The target is the IMS import disulfide relay-system CHCH-CHCH-like Cx9C domain-containing protein of Filobasidium floriforme.

Target sequence: MDIAYNLVASKCAQQMQAYQECVMKNQDGNWADICRDQSQAVTQCANETIPNLSSLKTTCQSQIETYTRCVDSASRTGLSDKEMEESCRDSMKDLWKCCEGVLGGVAGGSS

Starting nanobody, numbered sequentially along the chain: QVQLQESGGGLVQAGGSLRLSCAASGSSFSGNAMGWYRQAPGKQRELLASISSGGNTNYADSVKDRFTISRDNAKNTVYLQINSLKPEDTAVYYCNSLEMTGYGTMRSYWGQGTQVTVSS

Computed backbone of the complex, before any changes:
């Protein structure tokens, strides 16, 4: 599980949705050119969201490992996404608290 | 690599309904945007409905009151409910999956299509 992708998906959901929609409408064309603005918006949002990914991994390693073990255990037992969220809620909350400390509160998404 | 398999097409009388299914295998379904398209002979392929990885839906104006897209992430399946069918809905219907392979790139996967024929 990659926490950086989770943060980007949460913070940049509107940009990602706009890019997906643009590509869906232009699949028979050269979508890389047609949707360049939307692609650049996702990249820009992602770069602004995780400026200190290395520091996050170092500072929050314990919380990342705990959450990763919980998700891996839930996956091995075949839990649904909902059941996994419930099983790993505490470790996810601990991880988000650590991430907020490292990122100065910019990592929180409305999602 | 993602493989997509459509089902649920067929012959139906005008005013009827069908539910199309698209089962995905090979990659994470829940992270991908899914879409339904159709192409009638001699016409351009038309986007009908899409559902984002977060569950947000969009519809073409021509179908938005009659068609409903949904997804079941536990079954890796996307559905298109098509109601109040008209002869002009006759086409091959295609499922599509968009996988983000990096922040700025997408990979597109297509199913083989399922035929929908609406008789008057």
């Amino acid at each position: 599980m990659d926490i950086a992708y989770n943060l980007v998906a949460s913070k940049c959901a509107q940009q990602m949705q706009a890019y997906q929609e643009c590509v869906m409408k232009n699949q028979d064309g050269n979508w890389a050119d047609i949707c360049r603005d939307q692609s650049q918006a996702v990249t820009q949002c992602a770069n602004e969201t995780i400026p200190n990914l290395s520091s996050l991994k170092t500072t929050c390693q314990s919380q990342i490992e705990t959450y990763t073990r919980c998700v891996d255990s839930a996956s091995r037992t075949g839990l649904s996404d909902k059941e996994m969220e419930e099983s790993c809620r505490d470790s996810m909350k601990d991880l988000w608290k650590c991430c907020e400390g490292v990122l100065g509160g910019v990592a929180g998404g409305s999602s | 690599q993602v493989q997509l398999q459509e089902s649920g097409g067929g012959l139906v009388q005008a005013g009827g309904s069908l539910r199309l299914s698209c089962a995905a295998s090979g990659s994470s379904f829940s992270g991908n945007a899914m879409g339904w398209y159709r192409q009638a002979p001699g016409k351009q392929r038309e986007l009908l409905a899409s559902i984002s990885s977060g569950g947000n839906t969009n519809y073409a104006d021509s179908v938005k009151d009659r068609f409903t897209i949904s997804r079941d992430n536990a079954k890796n399946t996307v559905y298109l409910q098509i109601n109040s069918l008209k002869p002009e809905d006759t086409a091959v219907y295609y499922c599509n999956s968009l996988e983000m392979t990096g922040y700025g790139t997408m990979r597109s996967y297509w199913g083989q299509g399922t035929q929908v024929t609406v008789s008057s």

All structures and outcomes here were predicted by computation rather than measured, and real binding may differ.

Round 1 changed glycine 31 to arginine in the binder's CDR1, and predicted binding improved. The glycine had made no lasting contact, whereas Arg31 formed a salt bridge with target Asp2, packed against Asp2 and Tyr5, and made a hydrogen bond to Asn6 and a backbone hydrogen bond with Tyr5. A long, positively charged side chain probably suited this spot because it could reach both an acid and an aromatic ring. Binder Tyr103 also gained backbone hydrogen bonding with target Thr43. This design became the reference.

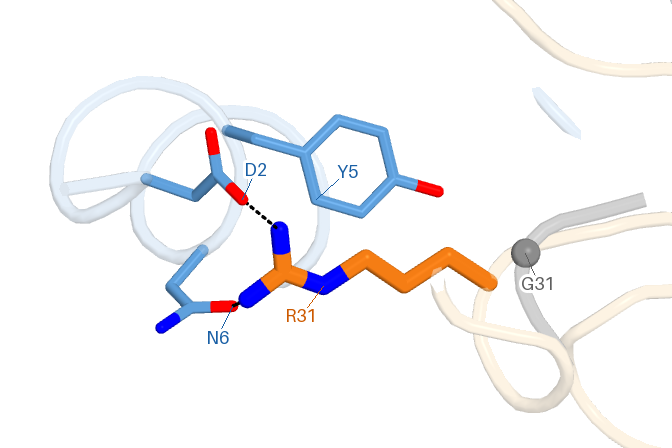
Glycine 31 to arginine, with the old residue in gray, the new one in orange and target Asp2, Tyr5 and Asn6 in blue. Throughout, dashed lines are the polar contacts of just the one model drawn; the text counts only contacts that most of the models share.

Round 2 combined asparagine 96 to isoleucine, threonine 101 to isoleucine and arginine 107 to tyrosine, all in CDR3, for a predicted gain. Position 96 traded a hydrogen bond to target Gln27 for nonpolar packing against Met24, while positions 101 and 107 had no stable contact before or after. Nearby, binder Met106 picked up target Val23 and binder Trp110 bonded to Gln27, although binder Tyr37 lost its Met24 packing and Gln27 bond. The hydrophobic match with Met24 may have helped, but no single replacement could be credited. All three entered the reference.

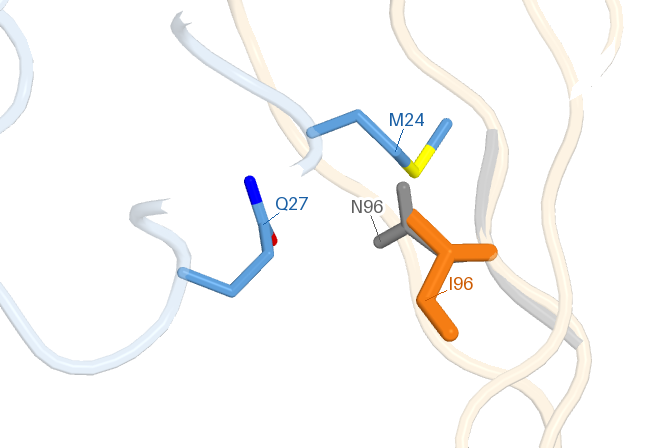
Asparagine 96 to isoleucine beside target Met24 and Gln27, with the old binder laid onto the new pose.

Round 3 tried alanine 33 to valine in CDR1, with glycine 104 to proline and serine 108 to threonine in CDR3. Predicted binding was reduced, and the reference stayed. Val33 reached target Met24 as well as Gln20, but Pro104 lost the backbone hydrogen bond to target Ser39, and Thr108 lost the bond to Gln27. Binder Ser53 also stopped bonding to Gln20. The added packing apparently did not repay the lost hydrogen bonds.

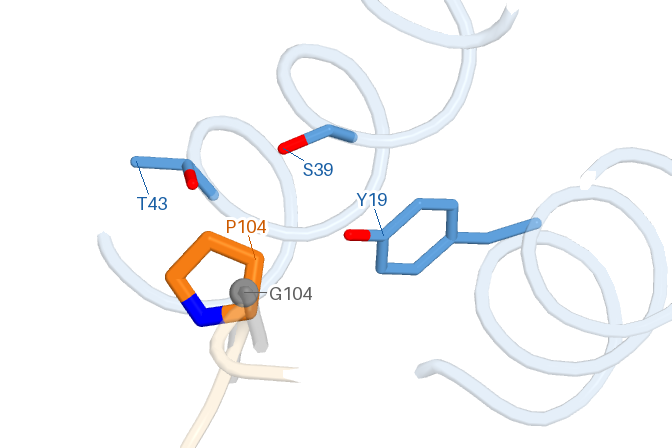
Glycine 104 to proline, with target Tyr19, Ser39 and Thr43.

In round 4, serine 50 to phenylalanine and serine 53 to tyrosine in CDR2, together with serine 108 to leucine in CDR3, gave a large predicted loss. In the reference, these serines respectively touched target Met24, bonded to Gln20, and bonded to Gln27 while resting against Trp31. The variant could not be placed reliably on the target, so its contacts were unknown. Enlarging three small polar residues at once may have crowded the interface and cost hydrogen bonds. None was kept.

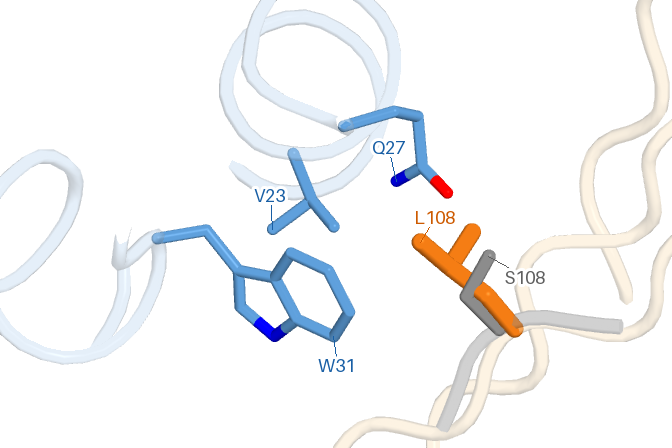
Serine 108 to leucine near target Val23, Gln27 and Trp31, with the variant laid onto the earlier pose.

Round 5 changed serine 27 to glycine in CDR1, and serine 50 to tyrosine and asparagine 58 to tyrosine in CDR2. Predicted binding was essentially unchanged. Position 27 gave up only a glancing contact with target Asp81. Tyr50 kept the contact with target Met24 and added packing and a hydrogen bond with Glu21, while position 58 exchanged its own Glu21 bond for packing against Lys25. These trades may have cancelled out, and they suggested that a ring at position 50 was not enough to explain round 4. The reference was retained.

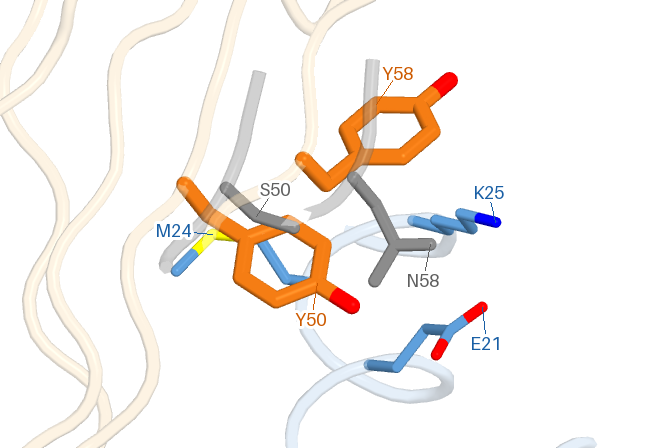
Serine 50 to tyrosine and asparagine 58 to tyrosine, with target Glu21, Met24 and Lys25.

Round 6 brought together serine 27 to methionine in CDR1 with leucine 98 to arginine and tyrosine 103 to tryptophan in CDR3. Predicted binding fell sharply, and the set was dropped. Leu98 had nestled against target Gln20, Val23 and Met24, and Tyr103 against Val8 and Ala46, but the variant had no dependable binding geometry. Burying a charge in the leucine's largely nonpolar site was a plausible cause, though it could not be separated from the other replacements.

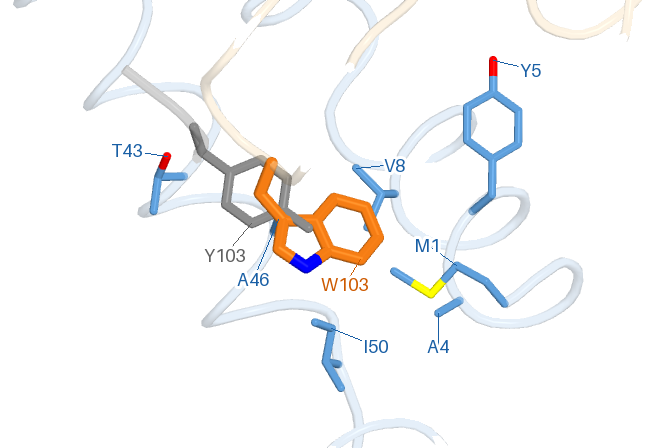
Tyrosine 103 to tryptophan among target Met1, Ala4, Tyr5, Val8, Thr43, Ala46 and Ile50.

Round 7 made a single CDR3 replacement, methionine 106 to proline, and the predicted loss was large. Met106 had packed against target Tyr19, Gln20 and Val23 and made a backbone hydrogen bond with target Trp31. Proline touched Tyr19, Val23 and Trp31 but lost that bond and the Gln20 contact. The binder also shifted, and its Met100 left target Val42. A short, rigid ring probably could not reproduce methionine's reach and backbone shape, and Met106 stayed.

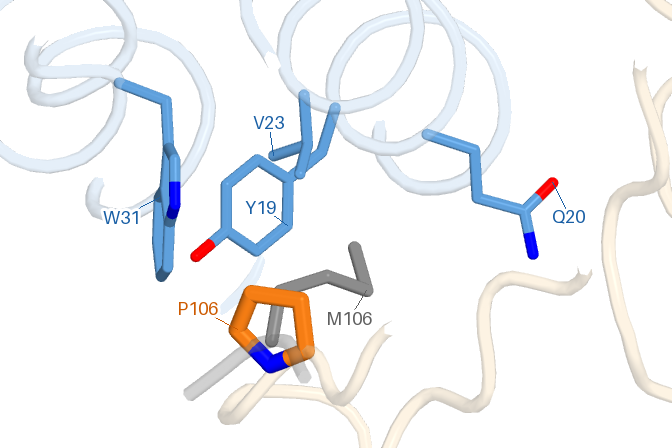
Methionine 106 to proline, with target Tyr19, Gln20, Val23 and Trp31.

Round 8 tested glycine 26 to asparagine and arginine 31 to valine in CDR1, plus leucine 98 to phenylalanine in CDR3. Predicted binding was greatly reduced, with no trustworthy model of the complex, so the reference stood. Gly26 had only grazed target Asp81. Valine could not replace the arginine's salt bridge to target Asp2, and phenylalanine may have fitted poorly where leucine met Val23 and Met24, but their shares in the loss were unresolved.

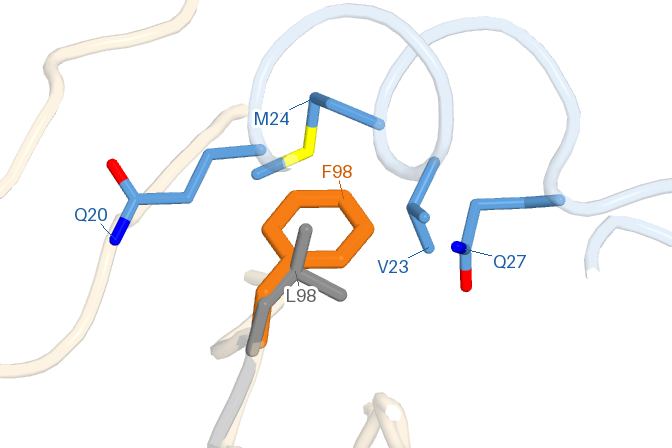
Leucine 98 to phenylalanine near target Gln20, Val23, Met24 and Gln27, with the variant laid onto the earlier pose.

In round 9, serine 108 to histidine in CDR3 produced a large predicted loss and was discarded. Like serine, histidine bonded to target Gln27 and lay against target Trp31, so its own contacts did not explain the result. Elsewhere, binder Met100 lost target Val42, binder Gly104 its bond to Ser39, and binder Trp110 its bond to Gln27. Making room for the ring may have disturbed the rest of the loop.

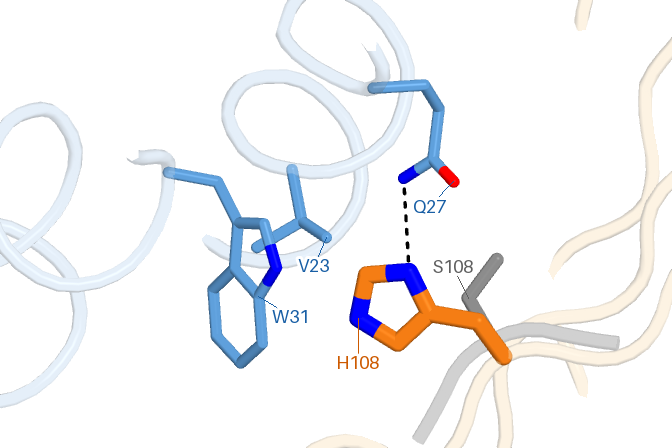
Serine 108 to histidine near target Val23, Gln27 and Trp31, with the old binder laid onto the new pose.

Round 10 changed glycine 104 to leucine in CDR3, which reduced predicted binding. The backbone hydrogen bond to target Tyr19 survived, but the one to Ser39 disappeared, as it had with proline, and the leucine added no packing. Binder Tyr103 lost its backbone bond with target Thr43, and Met100 again left Val42. Glycine, which was kept, probably let this turn lie close enough for its backbone to engage the target.

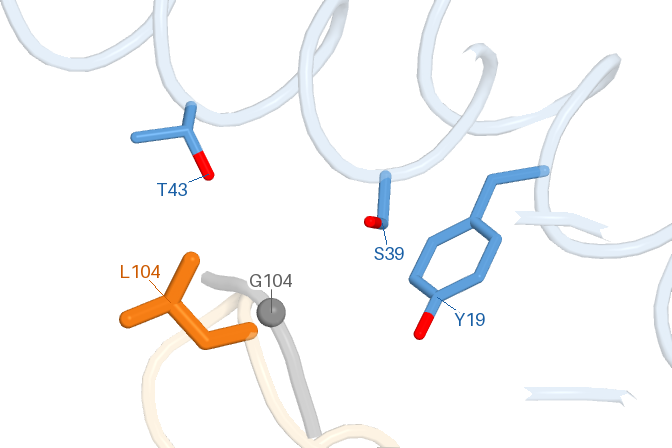
Glycine 104 to leucine, with target Tyr19, Ser39 and Thr43.

Round 11 joined serine 52 to aspartate in CDR2 with tyrosine 103 to arginine and glycine 104 to tyrosine in CDR3. A large predicted loss followed, and none was carried forward. Ser52 had only brushed target Gln17 and Gln20, whereas Tyr103 and Gly104 had supplied nonpolar packing and backbone hydrogen bonds. Disrupting that pair was a reasonable explanation, but the variant's placement was too uncertain to check it.

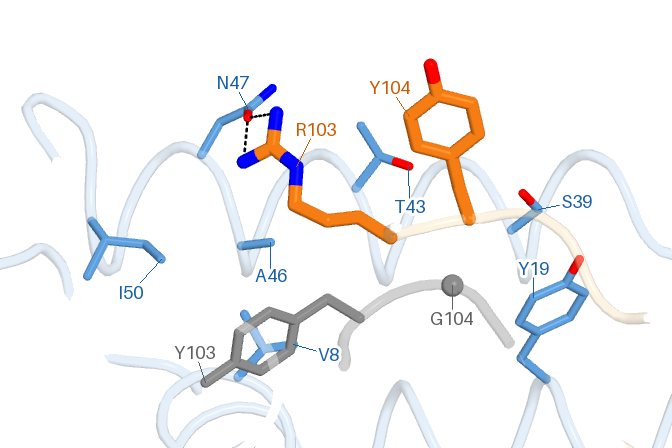
Tyrosine 103 to arginine and glycine 104 to tyrosine among target Val8, Tyr19, Ser39, Thr43, Ala46, Asn47 and Ile50.

Round 12 changed glycine 35 to asparagine at the end of CDR1, and predicted binding dropped steeply. Gly35 had made only marginal contact with target Met24, yet without it no convincing complex emerged. The absence of a side chain may have left room for Met24 and the binder residues around it, so a position with little contact could still matter. The glycine remained.

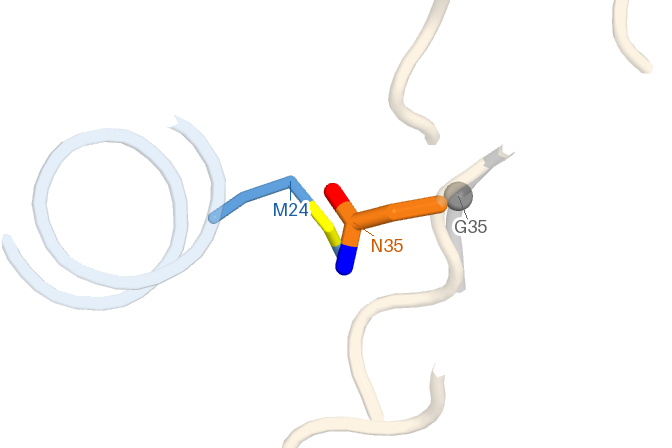
Glycine 35 to asparagine beside target Met24, with the variant laid onto the earlier pose.

Round 13 tried methionine 106 to phenylalanine in CDR3, with a large predicted loss. The ring kept the packing against target Tyr19, Gln20 and Val23 and added packing against Trp31, but the backbone bond with Trp31 vanished. Binder Leu98, Met100 and Tyr103 also lost contacts with target Gln20, Val42 and Thr43, respectively. Taken with the proline result, this suggested that the site needed methionine's flexible shape as well as its hydrophobicity. The reference was unaltered.

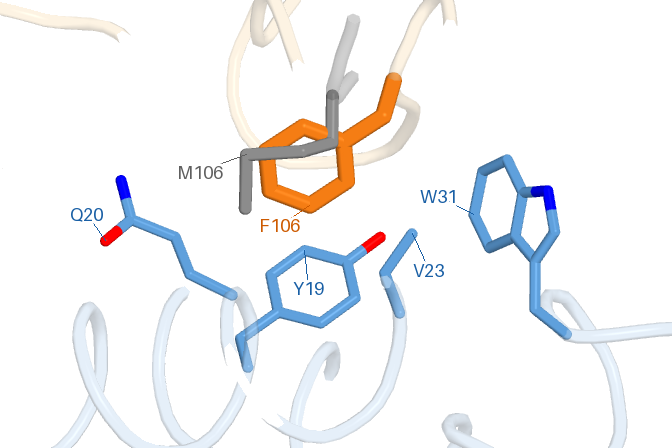
Methionine 106 to phenylalanine, with target Tyr19, Gln20, Val23 and Trp31.

In round 14, isoleucine 96 to leucine in CDR3 reduced predicted binding and was not adopted. Leucine still met target Met24 and also touched Gln27, but binder Ser108 lost its packing against target Trp31, and binder Asn56 switched its hydrogen bond from Glu21 to Gln17. Since these side chains were equal in size, the position of the branch probably mattered.

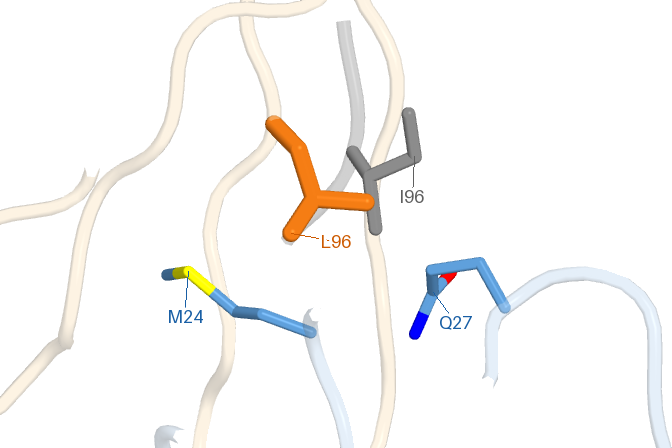
Isoleucine 96 to leucine, with target Met24 and Gln27.

Round 15 changed arginine 31 to glycine, restoring the starting CDR1, and the result was a predicted loss. The salt bridge with target Asp2 was gone, and packing against Tyr5 dwindled to faint contact with Tyr5 and Gln20. This agreed with round 1 and indicated that the arginine still contributed after the CDR3 replacements, so it stayed.

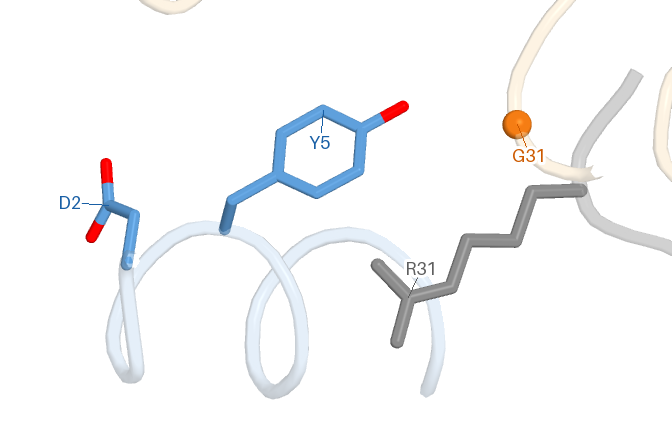
Arginine 31 to glycine, with target Asp2 and Tyr5.

Round 16 tested isoleucine 96 to phenylalanine in CDR3. Predicted binding was greatly reduced, and isoleucine was retained. It had packed against target Met24, while the variant settled into no reliable arrangement. Alongside the milder loss with leucine, this pointed to a snug site that was sensitive to shape and had little room for a ring.

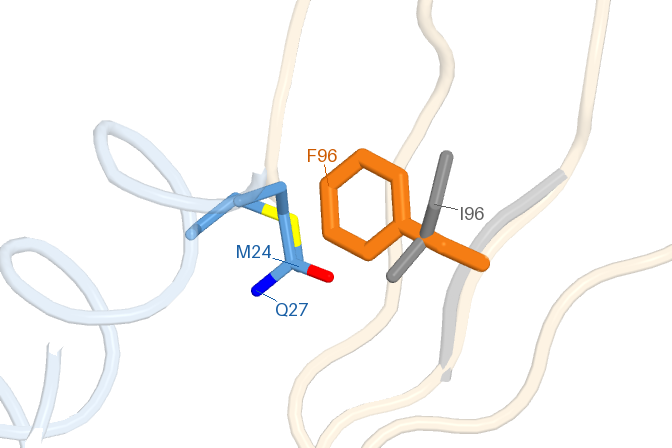
Isoleucine 96 to phenylalanine near target Met24 and Gln27, with the variant laid onto the earlier pose.

Round 17 changed glycine 102 to asparagine in CDR3, and predicted binding improved. Neither residue held a steady contact with the target, so direct contacts did not explain the gain. Asparagine may have limited the loop's flexibility, though that remained conjecture. This variant became the reference.

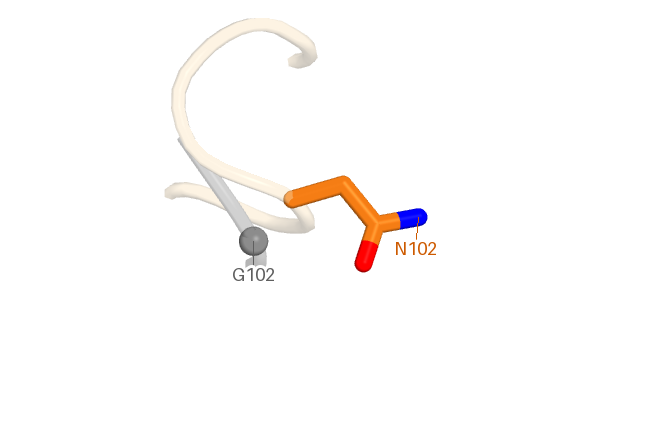
Glycine 102 to asparagine, with no target residue close enough to be drawn.

The round 17 design was the best overall, carrying glycine 31 to arginine, asparagine 96 to isoleucine, threonine 101 to isoleucine, glycine 102 to asparagine and arginine 107 to tyrosine. Its predicted gain over the start was large, and its interface was modelled with moderate confidence.

Final sequence: QVQLQESGGGLVQAGGSLRLSCAASGSSFSRNAMGWYRQAPGKQRELLASISSGGNTNYADSVKDRFTISRDNAKNTVYLQINSLKPEDTAVYYCISLEMINYGTMYSYWGQGTQVTVSS

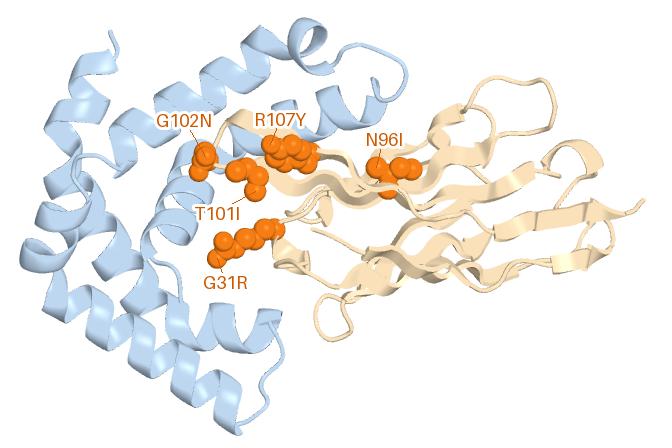
The whole final complex, with the target in pale blue, the binder in pale orange and the side chains that differ from the start as orange spheres.

The predictions favored a binder whose CDR3 laid closely fitted nonpolar side chains along the target's helices: Ile96 and Leu98 around target Met24, Met100 against Met16, Tyr19 and Val42, Tyr103 against Val8 and Ala46, and a flexible Met106 across Tyr19, Gln20 and Val23. They also favored small binder residues where space seemed limited, namely Gly35 near Met24, Gly104 with its backbone bonds to Tyr19 and Ser39, and Ser108 beside Gln27 and target Trp31.

Around that core, the predictions preferred arginine at binder position 31, which still lay against target Tyr5 in the final model although its Asp2 salt bridge was no longer seen, and asparagine over glycine at 102. Polar contacts ran from binder Arg45 to target Asp28, Ser53 to Gln20, and Asn56 and Asn58 to Glu21, while tyrosines at 50 and 58 were tolerated together without benefit. The predictions argued against adding side chains at 35 or 104, enlarging 108, putting a ring at 96 or 106 and, less certainly, replacing Leu98 or Tyr103. A replacement that kept or added local contacts could still bring a predicted loss, often as contacts slipped elsewhere along CDR3.